Substitutions in a nanobody against the ribonuclease VapC

The target is the ribonuclease VapC from a Betaproteobacteria bacterium.

Target sequence: MPGELVVDSGFLIGLFDETDPLHSRCRDFLRDYRGRFLTTEAVLTEALALLSHVQQSRCLDWLGDAAQAGLLIVDREPVDFRAVEKLARKYADQPMDFADASVVLLAHRSGIREILTADRRDFAVYRISGRTRFIDILAGDQ

Starting nanobody, numbered sequentially like the target: EVQLVESGGGVVQPGGSLRLSCVASRIPIRLRIVAWYRQTPGNQRDWLATIDFDDITTYADSVKGRFTVSRDNAKNTVYLQMNSLRPEDTALYYCRDLNTLYWGQGTLVTVSS

Folding the sequences together gives this model.
Amino acid sequence: MPGELVVDSGFLIGLFDETDPLHSRCRDFLRDYRGRFLTTEAVLTEALALLSHVQQSRCLDWLGDAAQAGLLIVDREPVDFRAVEKLARKYADQPMDFADASVVLLAHRSGIREILTADRRDFAVYRISGRTRFIDILAGDQ
Amino acid sequence: EVQLVESGGGVVQPGGSLRLSCVASRIPIRLRIVAWYRQTPGNQRDWLATIDFDDITTYADSVKGRFTVSRDNAKNTVYLQMNSLRPEDTALYYCRDLNTLYWGQGTLVTVSS
Repeated sequence: MPGELVVDSGFLIGLFDETDPLHSRCRDFLRDYRGRFLTTEAVLTEALALLSHVQQSRCLDWLGDAAQAGLLIVDREPVDFRAVEKLARKYADQPMDFADASVVLLAHRSGIREILTADRRDFAVYRISGRTRFIDILAGDQ
Repeated sequence: EVQLVESGGGVVQPGGSLRLSCVASRIPIRLRIVAWYRQTPGNQRDWLATIDFDDITTYADSVKGRFTVSRDNAKNTVYLQMNSLRPEDTALYYCRDLNTLYWGQGTLVTVSS
């Protein structure tokens, strides 16, 4: 297992929504993983917006503890809007939302290719740099 | 399913000491990040201390110098040693593996004369 990996909103939703089809997989992954998680504020905003009030409270409680303990690292770099726009143009045929773009840019800056995502089709298409592909951790090939 | 069980709570006089245990029964506690919390009725849980992958500990200001976290991998246990206890330390105490979303039942500590 890698020591650091990138997390999109689908993983967080899967963790905190017990009715999500990926809930058990996300829970089991969290239980067994011994590294750190990286994410962006755009991802957090999207995930929290899709959770119920009770789920949001539990998610925020965990996020606070995880961030304090160094288990979760939230990207602090200013948004490069020109880079986001270039990605949106590049992937016009597989539309990229702002949270997706933030994850691609984070992976590029960090050199981390491993991702926890519920959106396997989109991230199979996106490239971090040139021909560099994401490694889909929840695909079960880990 | 509950992965960590808290124990060791009880009644103690002010100035006394108590050691709480956080025992894992079905998951190796080795290399896990474990945090201790306490809760009084009507309030949110307060973070107290964390022990990370490398056994590096951090503490809330309210308990620094009085509380110590340690890990014993052979017993699959994390301890919270509480010294110089005060009535304000009276609470339900929890440990949590930050790699899970579970909360245990907690163990009650009462500091009273």

All structures and binding outcomes here are predictions, with no affinity measurements behind them.

The first mutant changes the nanobody's arginine 32 to tryptophan and tyrosine 102 to aspartate. Arg32, in CDR1, hydrogen-bonds to the backbone of the target's Arg31, while Tyr102, in CDR3, only grazes the target's Arg27. The mutant is predicted to bind more weakly than the starting design, which remains the baseline. Its position on the target is uncertain, but the bulky tryptophan may be poorly placed to keep the backbone bond.

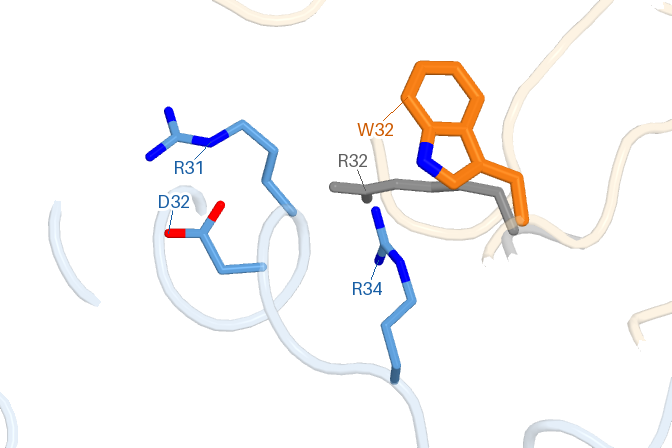
Arginine 32 to tryptophan near the target's Arg31, Asp32 and Arg34, with the old side chain gray, the new one orange and target residues blue. Each close-up shows one of several predicted models, with close polar atoms joined by dashes; the description keeps to bonds found in a majority of the models.

The next mutant takes arginine 32 to glutamate and, in CDR3, leucine 98 to isoleucine. Leu98 rests against the target's Asp65 and hydrogen-bonds through its backbone to Trp62. Predicted affinity falls, and the baseline stands. No reliable complex emerges, though glutamate, which cannot donate a hydrogen bond when charged, is unlikely to replace arginine's link to the target backbone.

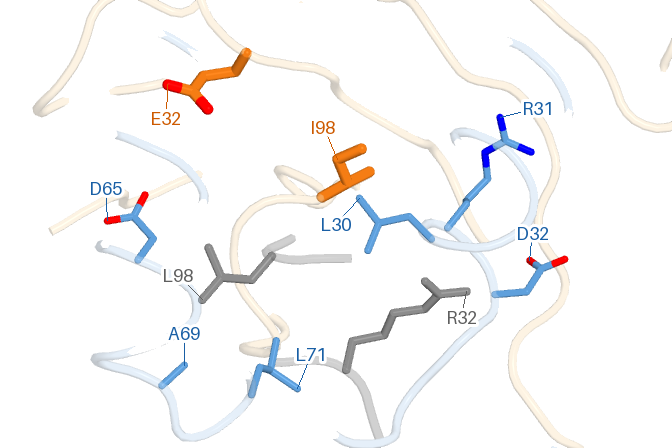
Leucine 98 to isoleucine and arginine 32 to glutamate, with the target's Arg31, Asp32, Asp65 and Leu71.

Arginine 30 to tyrosine in CDR1 is paired with threonine 100 to aspartate in CDR3. Arg30 lies near the like-charged Arg34 of the target, and Thr100 brushes the target's Leu30 and Trp62. Predicted binding is essentially unchanged, so neither substitution is kept. Neither new side chain makes a lasting contact, and removing the apparent repulsion brings no evident benefit in this pairing.

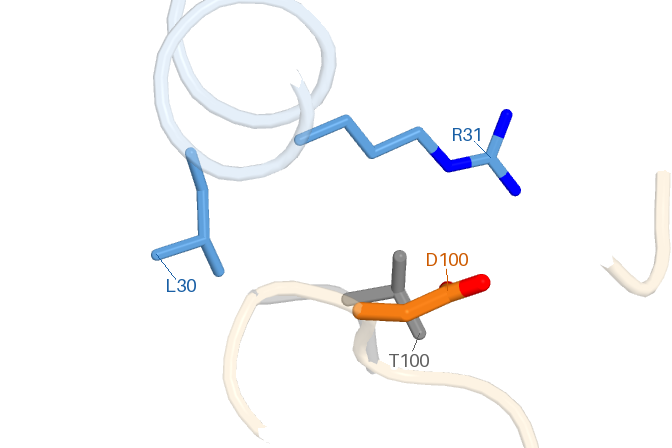
Threonine 100 to aspartate beside the target's Leu30 and Arg31.

Proline 28 to aspartate alters a CDR1 residue that has no steady contact with the target. This mutant is predicted to bind more tightly and becomes the baseline. Asp28 makes no steady contact either, so the contacts do not explain the gain. Releasing proline's backbone constraint might let the loop settle differently.

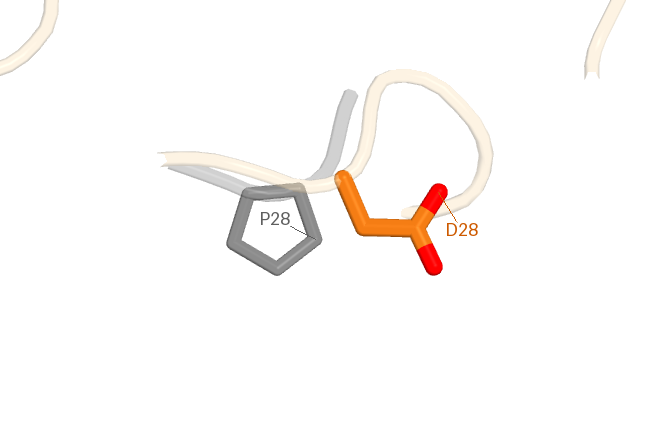
Proline 28 to aspartate, with no target residue close enough to be drawn.

On this baseline, phenylalanine 53 to asparagine in CDR2 comes with asparagine 99 to valine in CDR3. Phe53 lies against the target's Arg34. Asn99 hydrogen-bonds to the backbone of the target's Leu30 and Tyr33, and both packs against Arg31 and shares a backbone-to-backbone bond with it. Predicted affinity falls sharply, and the pair is dropped. The complex cannot be modelled with confidence. Valine has no side-chain hydrogen bonds to offer and asparagine lacks the ring's broad face, so either loss could be responsible.

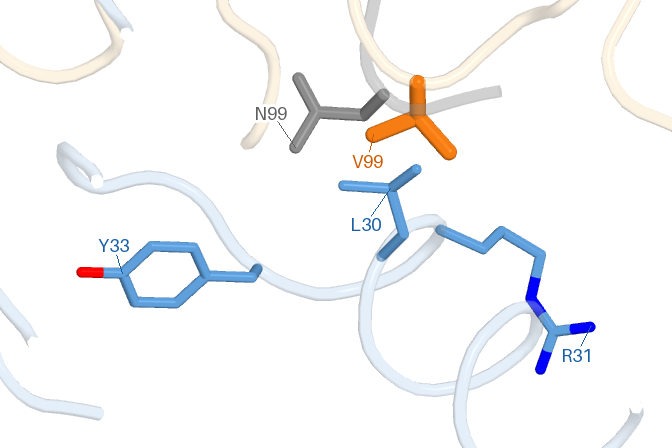
Asparagine 99 to valine next to the target's Leu30, Arg31 and Tyr33.

Another mutant changes arginine 32 to glutamine and leucine 101 to lysine. Arg32 supplies the bond to the target's Arg31 backbone, while Leu101, in CDR3, nestles against the target's Leu15, Phe16 and Trp62. The pair is predicted to impair binding severely and is set aside. There is no dependable model of the complex, but putting a charge in that nonpolar patch is a plausible cost.

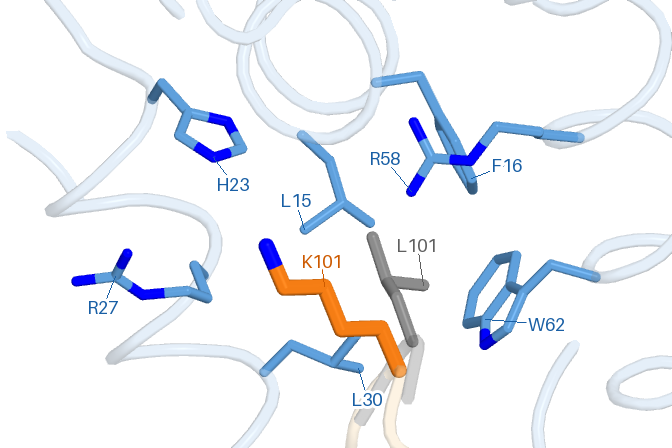
Leucine 101 to lysine, laid onto the earlier design's pose, near the target's Leu15, Phe16 and Trp62.

Threonine 100 to tyrosine and leucine 101 to tyrosine replace two CDR3 neighbors, the first barely reaching the target and the second occupying its nonpolar patch. The mutant is predicted to bind much more weakly, leaving the baseline in place. Its placement is unresolved. Two adjacent rings may crowd the loop, or the hydroxyl of Tyr101 may lack a partner among the nonpolar side chains.

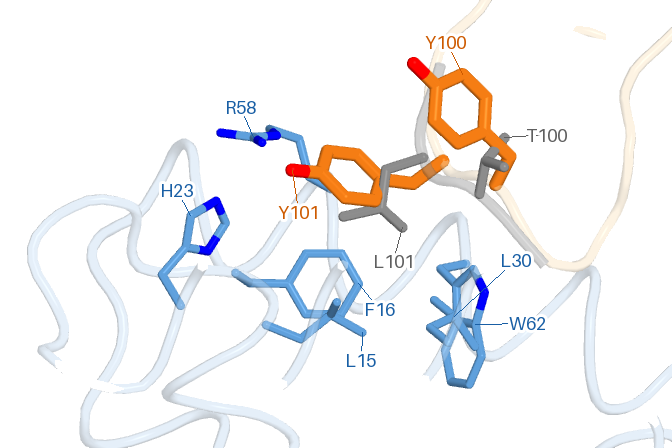
Threonine 100 and leucine 101 to tyrosine, with the target's Leu15, Phe16, Leu30 and Trp62.

In CDR1, leucine 31 to isoleucine is combined with isoleucine 33 to glutamate. Leu31 leans on the target's Arg34, and Ile33 on its Leu71. Predicted affinity drops steeply, and both substitutions are discarded. No trustworthy bound structure results. A carboxylate facing a leucine seems the likelier problem, although the altered branching at position 31 could contribute.

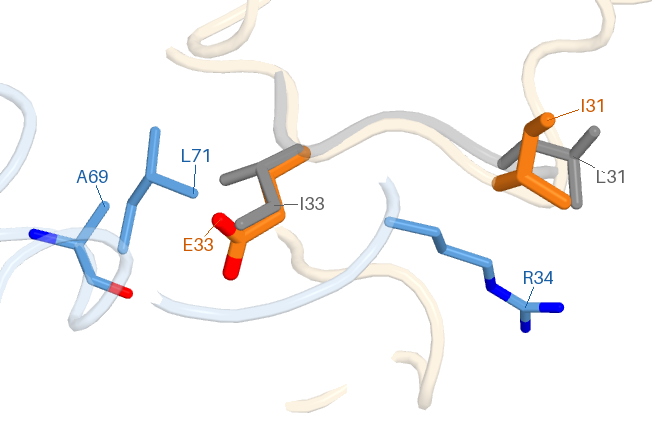
Isoleucine 33 to glutamate and leucine 31 to isoleucine, laid onto the earlier design's pose, with the target's Arg34, Ala69 and Leu71.

Arginine 32 to glutamate returns, now with asparagine 99 to tryptophan. Both original side chains hydrogen-bond to the target backbone between Leu30 and Tyr33. This combination is predicted to impair binding greatly and is not kept. The model gives no clear binding arrangement. Tryptophan is probably too large to stand in for the compact amide, and glutamate would forfeit a further bond along the same stretch.

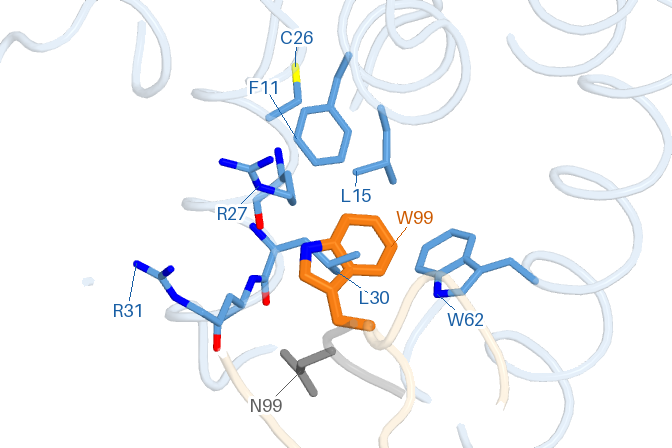
Asparagine 99 to tryptophan, laid onto the earlier design's pose, among the target's Leu15, Arg27, Leu30, Arg31 and Trp62.

Next, arginine 32 to glutamine is paired with phenylalanine 53 to tyrosine, at the residues that meet the target's Arg31 backbone and Arg34, respectively. Predicted affinity rises, and both substitutions join Asp28 in the baseline. Gln32 preserves the backbone bond. Tyr53 packs against the target's Arg34 and Gly35, hydrogen-bonds to the backbone of Tyr33 and Gly35, and bonds to Arg34 through its own backbone. Elsewhere, the nanobody's Ile27 now touches the target's Arg31, its Asp54 forms a salt bridge with Arg34, and its Trp103 hydrogen-bonds to Asp61. The added hydroxyl offers an attractive explanation, though neither substitution is tested alone. Since glutamine is acceptable here, lysine looks the likelier cause of the earlier loss with Gln32 and Lys101.

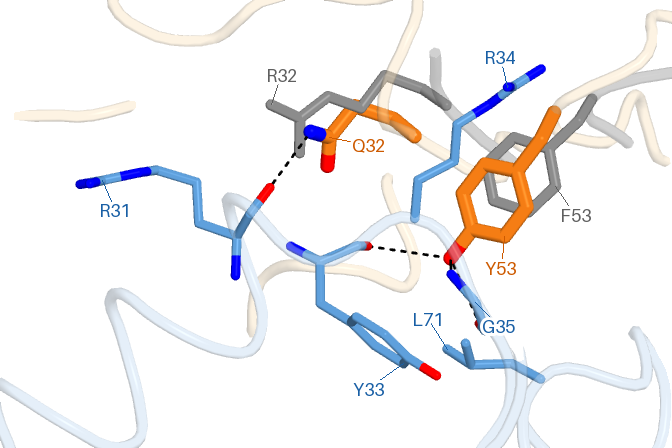
Phenylalanine 53 to tyrosine and arginine 32 to glutamine, with the target's Arg31, Tyr33, Arg34 and Gly35.

Tyrosine 53 to serine and leucine 101 to glycine shrink the residues that engage the target's Tyr33 to Gly35 loop and its nonpolar patch. The mutant is predicted to bind far more weakly, so the baseline is retained. It finds no convincing place on the target. Serine keeps a hydroxyl but lacks tyrosine's reach and ring, and glycine would leave the patch unfilled.

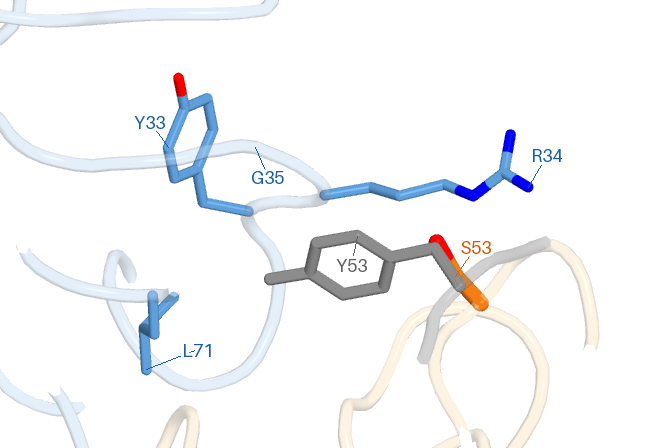
Tyrosine 53 to serine, laid onto the earlier design's pose, by the target's Tyr33, Arg34 and Gly35.

Aspartate 28 to proline restores the original residue at a position with no steady contact, while isoleucine 33 to valine shortens the side chain touching the target's Leu71. Predicted affinity falls a long way, and the mutant is rejected. Its bound geometry is uncertain. The reversal presumably gives up the earlier gain, and valine may cover Leu71 less well, but the two effects cannot be separated.

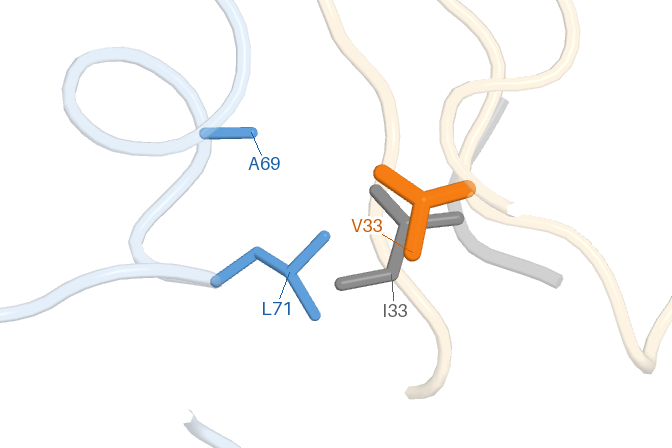
Isoleucine 33 to valine near the target's Ala69 and Leu71.

Tyrosine 53 to asparagine is tried with leucine 101 to phenylalanine. Tyr53 holds the target's loop around Arg34, and Leu101 contacts its Leu15, Phe16 and Trp62. Together the substitutions are predicted to impair binding heavily, and neither is adopted. Without a reliable structure the cause is open, although each mutant so far that removes the ring at position 53 has fared poorly.

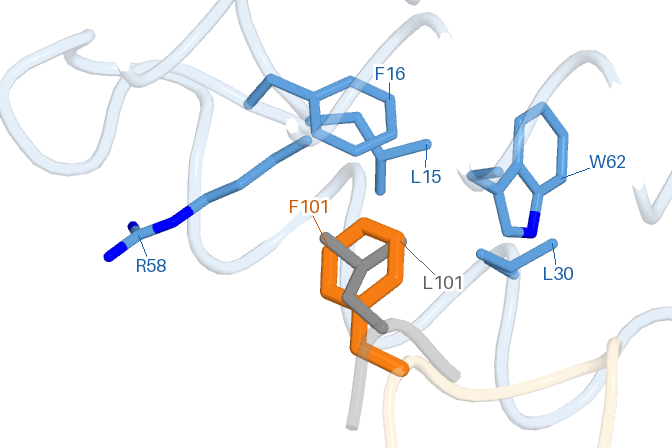
Leucine 101 to phenylalanine among the target's Leu15, Phe16, Leu30 and Trp62.

Threonine 50 to arginine in CDR2 accompanies leucine 98 to isoleucine. Thr50 only skims the target's Ala69, while Leu98 contacts its Trp62 and Asp65. This mutant is predicted to bind more weakly, and the baseline holds. Arg50 packs against Ala69, and Ile98 keeps leucine's contacts and adds the target's Ala66. The nanobody's Leu31 also gains a backbone bond to the target's Arg34, and Thr100 meets Arg31. However, Ile33 loses the target's Leu71, and Tyr53 loses its bonds to Arg34 and Gly35. The new local contacts seem to come at the expense of more valuable ones.

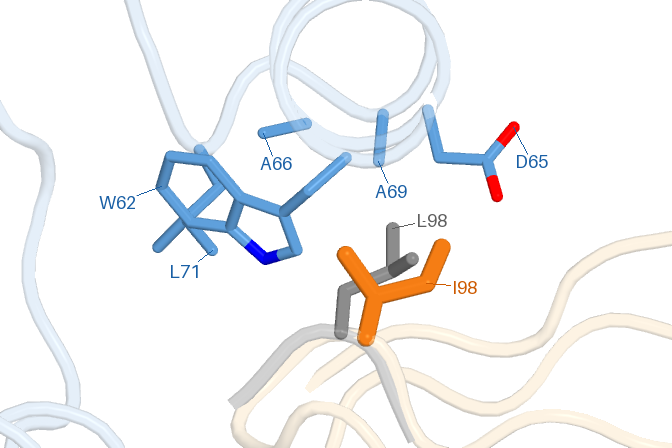
Leucine 98 to isoleucine with the target's Trp62, Asp65, Ala66 and Leu71.

The following mutant changes isoleucine 29 to valine, at a CDR1 position without steady contacts, and tyrosine 53 to leucine, against the target's Arg34 loop. Predicted affinity plunges, so the baseline stays. Val29 makes no lasting contact, and Leu53 scarcely reaches Arg34. The nanobody also loses the bond from Gln32 to the target's Arg31 and the salt bridges from Asp54 to Arg34 and from Arg96 to Asp61. This suggests that hydrophobicity alone is insufficient at position 53, whose ring may help seat the wider interface.

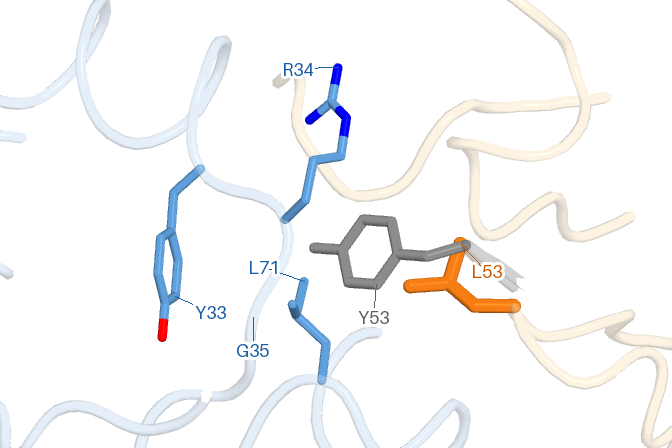
Tyrosine 53 to leucine beside the target's Tyr33, Arg34 and Gly35.

Leucine 101 to glutamate is a single substitution at the residue facing the target's Leu15, Phe16 and Trp62. It is predicted to bind much more weakly and is not carried forward. No credible complex is obtained, but here the loss belongs to one position. Burying a carboxylate against nonpolar groups is probably costly, consistent with the lysine mutant.

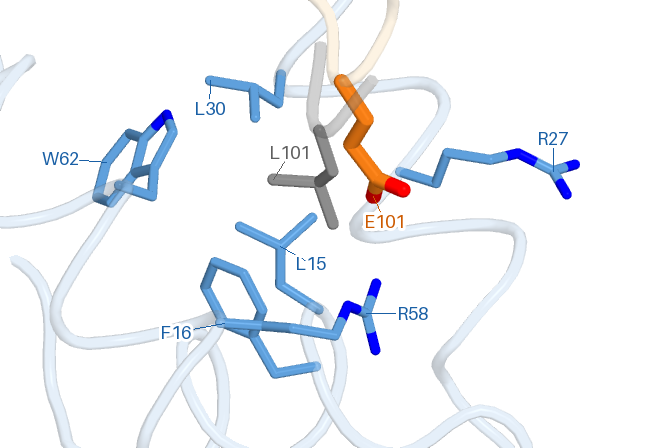
Leucine 101 to glutamate near the target's Leu15, Phe16, Leu30 and Trp62.

Threonine 50 to tyrosine is combined with leucine 101 to phenylalanine, changing the light contact with the target's Ala69 and the residue in its nonpolar patch. The pair is predicted to improve binding and becomes the baseline. Tyr50 hydrogen-bonds to the target's Asp65 and lies along Asp65, Gln68 and Ala69. Phe101 keeps leucine's three partners and also reaches the target's Leu30. The nanobody's Asn99 and Thr100 gain packing against the target's Leu30 and Arg31, respectively, though the bonds from Asn99 to Tyr33 and from Trp103 to Asp61 disappear. Both rings plausibly fill space better, but their contributions are not separated. Phenylalanine can evidently be accommodated at 101, which points to Asn53 as the liability in its earlier pairing.

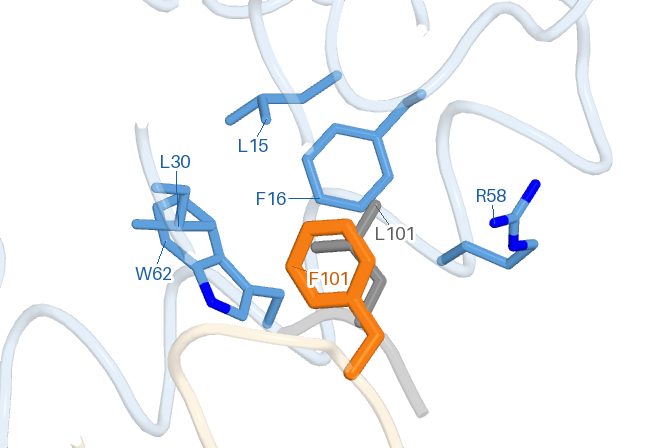
Leucine 101 to phenylalanine against the target's Leu15, Phe16, Leu30 and Trp62.

This mutant is the best design overall, carrying Asp28, Gln32, Tyr50, Tyr53 and Phe101. It is predicted to bind far more tightly than the starting nanobody, with moderate confidence in the modelled interface.

Final nanobody: EVQLVESGGGVVQPGGSLRLSCVASRIDIRLQIVAWYRQTPGNQRDWLAYIDYDDITTYADSVKGRFTVSRDNAKNTVYLQMNSLRPEDTALYYCRDLNTFYWGQGTLVTVSS

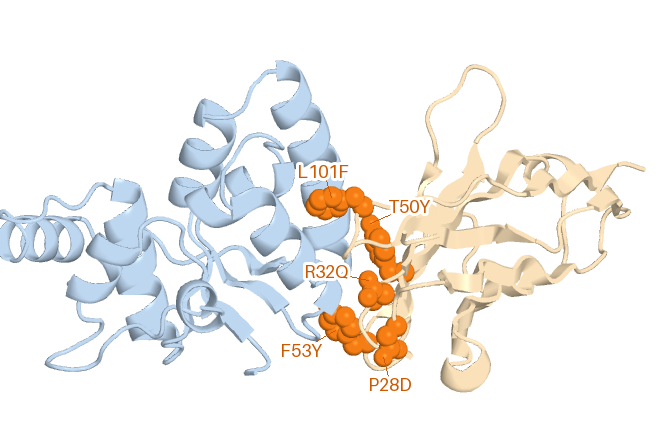
The whole final complex, with the target pale blue, the nanobody pale orange and the side chains that differ from the start as orange spheres.

Against this target, the predictions favor a nonpolar side chain, leucine or phenylalanine, at nanobody position 101 to fill the patch formed by the target's Leu15, Phe16, Leu30 and Trp62. Along the target's Leu30 to Gly35, they favor backbone hydrogen bonds from asparagine at 99, glutamine or arginine at 32, and tyrosine at 53, whose ring also covers Arg34. On the target's helix bearing Asp61 to Ala69, the favored design places Tyr50, Tyr37 and Leu98 against Asp65 and Trp47 against Gln68. Charges are matched by the nanobody's Arg96 with the target's Asp61 and Asp65, its Asp54 with Arg34, and its Asp52 with Arg36, although these three positions are never varied. Isoleucine at 33 covers the target's Leu71, and aspartate is preferred to proline at 28 despite having no steady contact.

The predictions argue most directly against a negative charge at 101. With less certainty, because the substitutions come in pairs, they also disfavor lysine, glycine or tyrosine there, losing the ring at 53, replacing Asn99 or Ile33, tryptophan or glutamate at 32, and isoleucine at 98.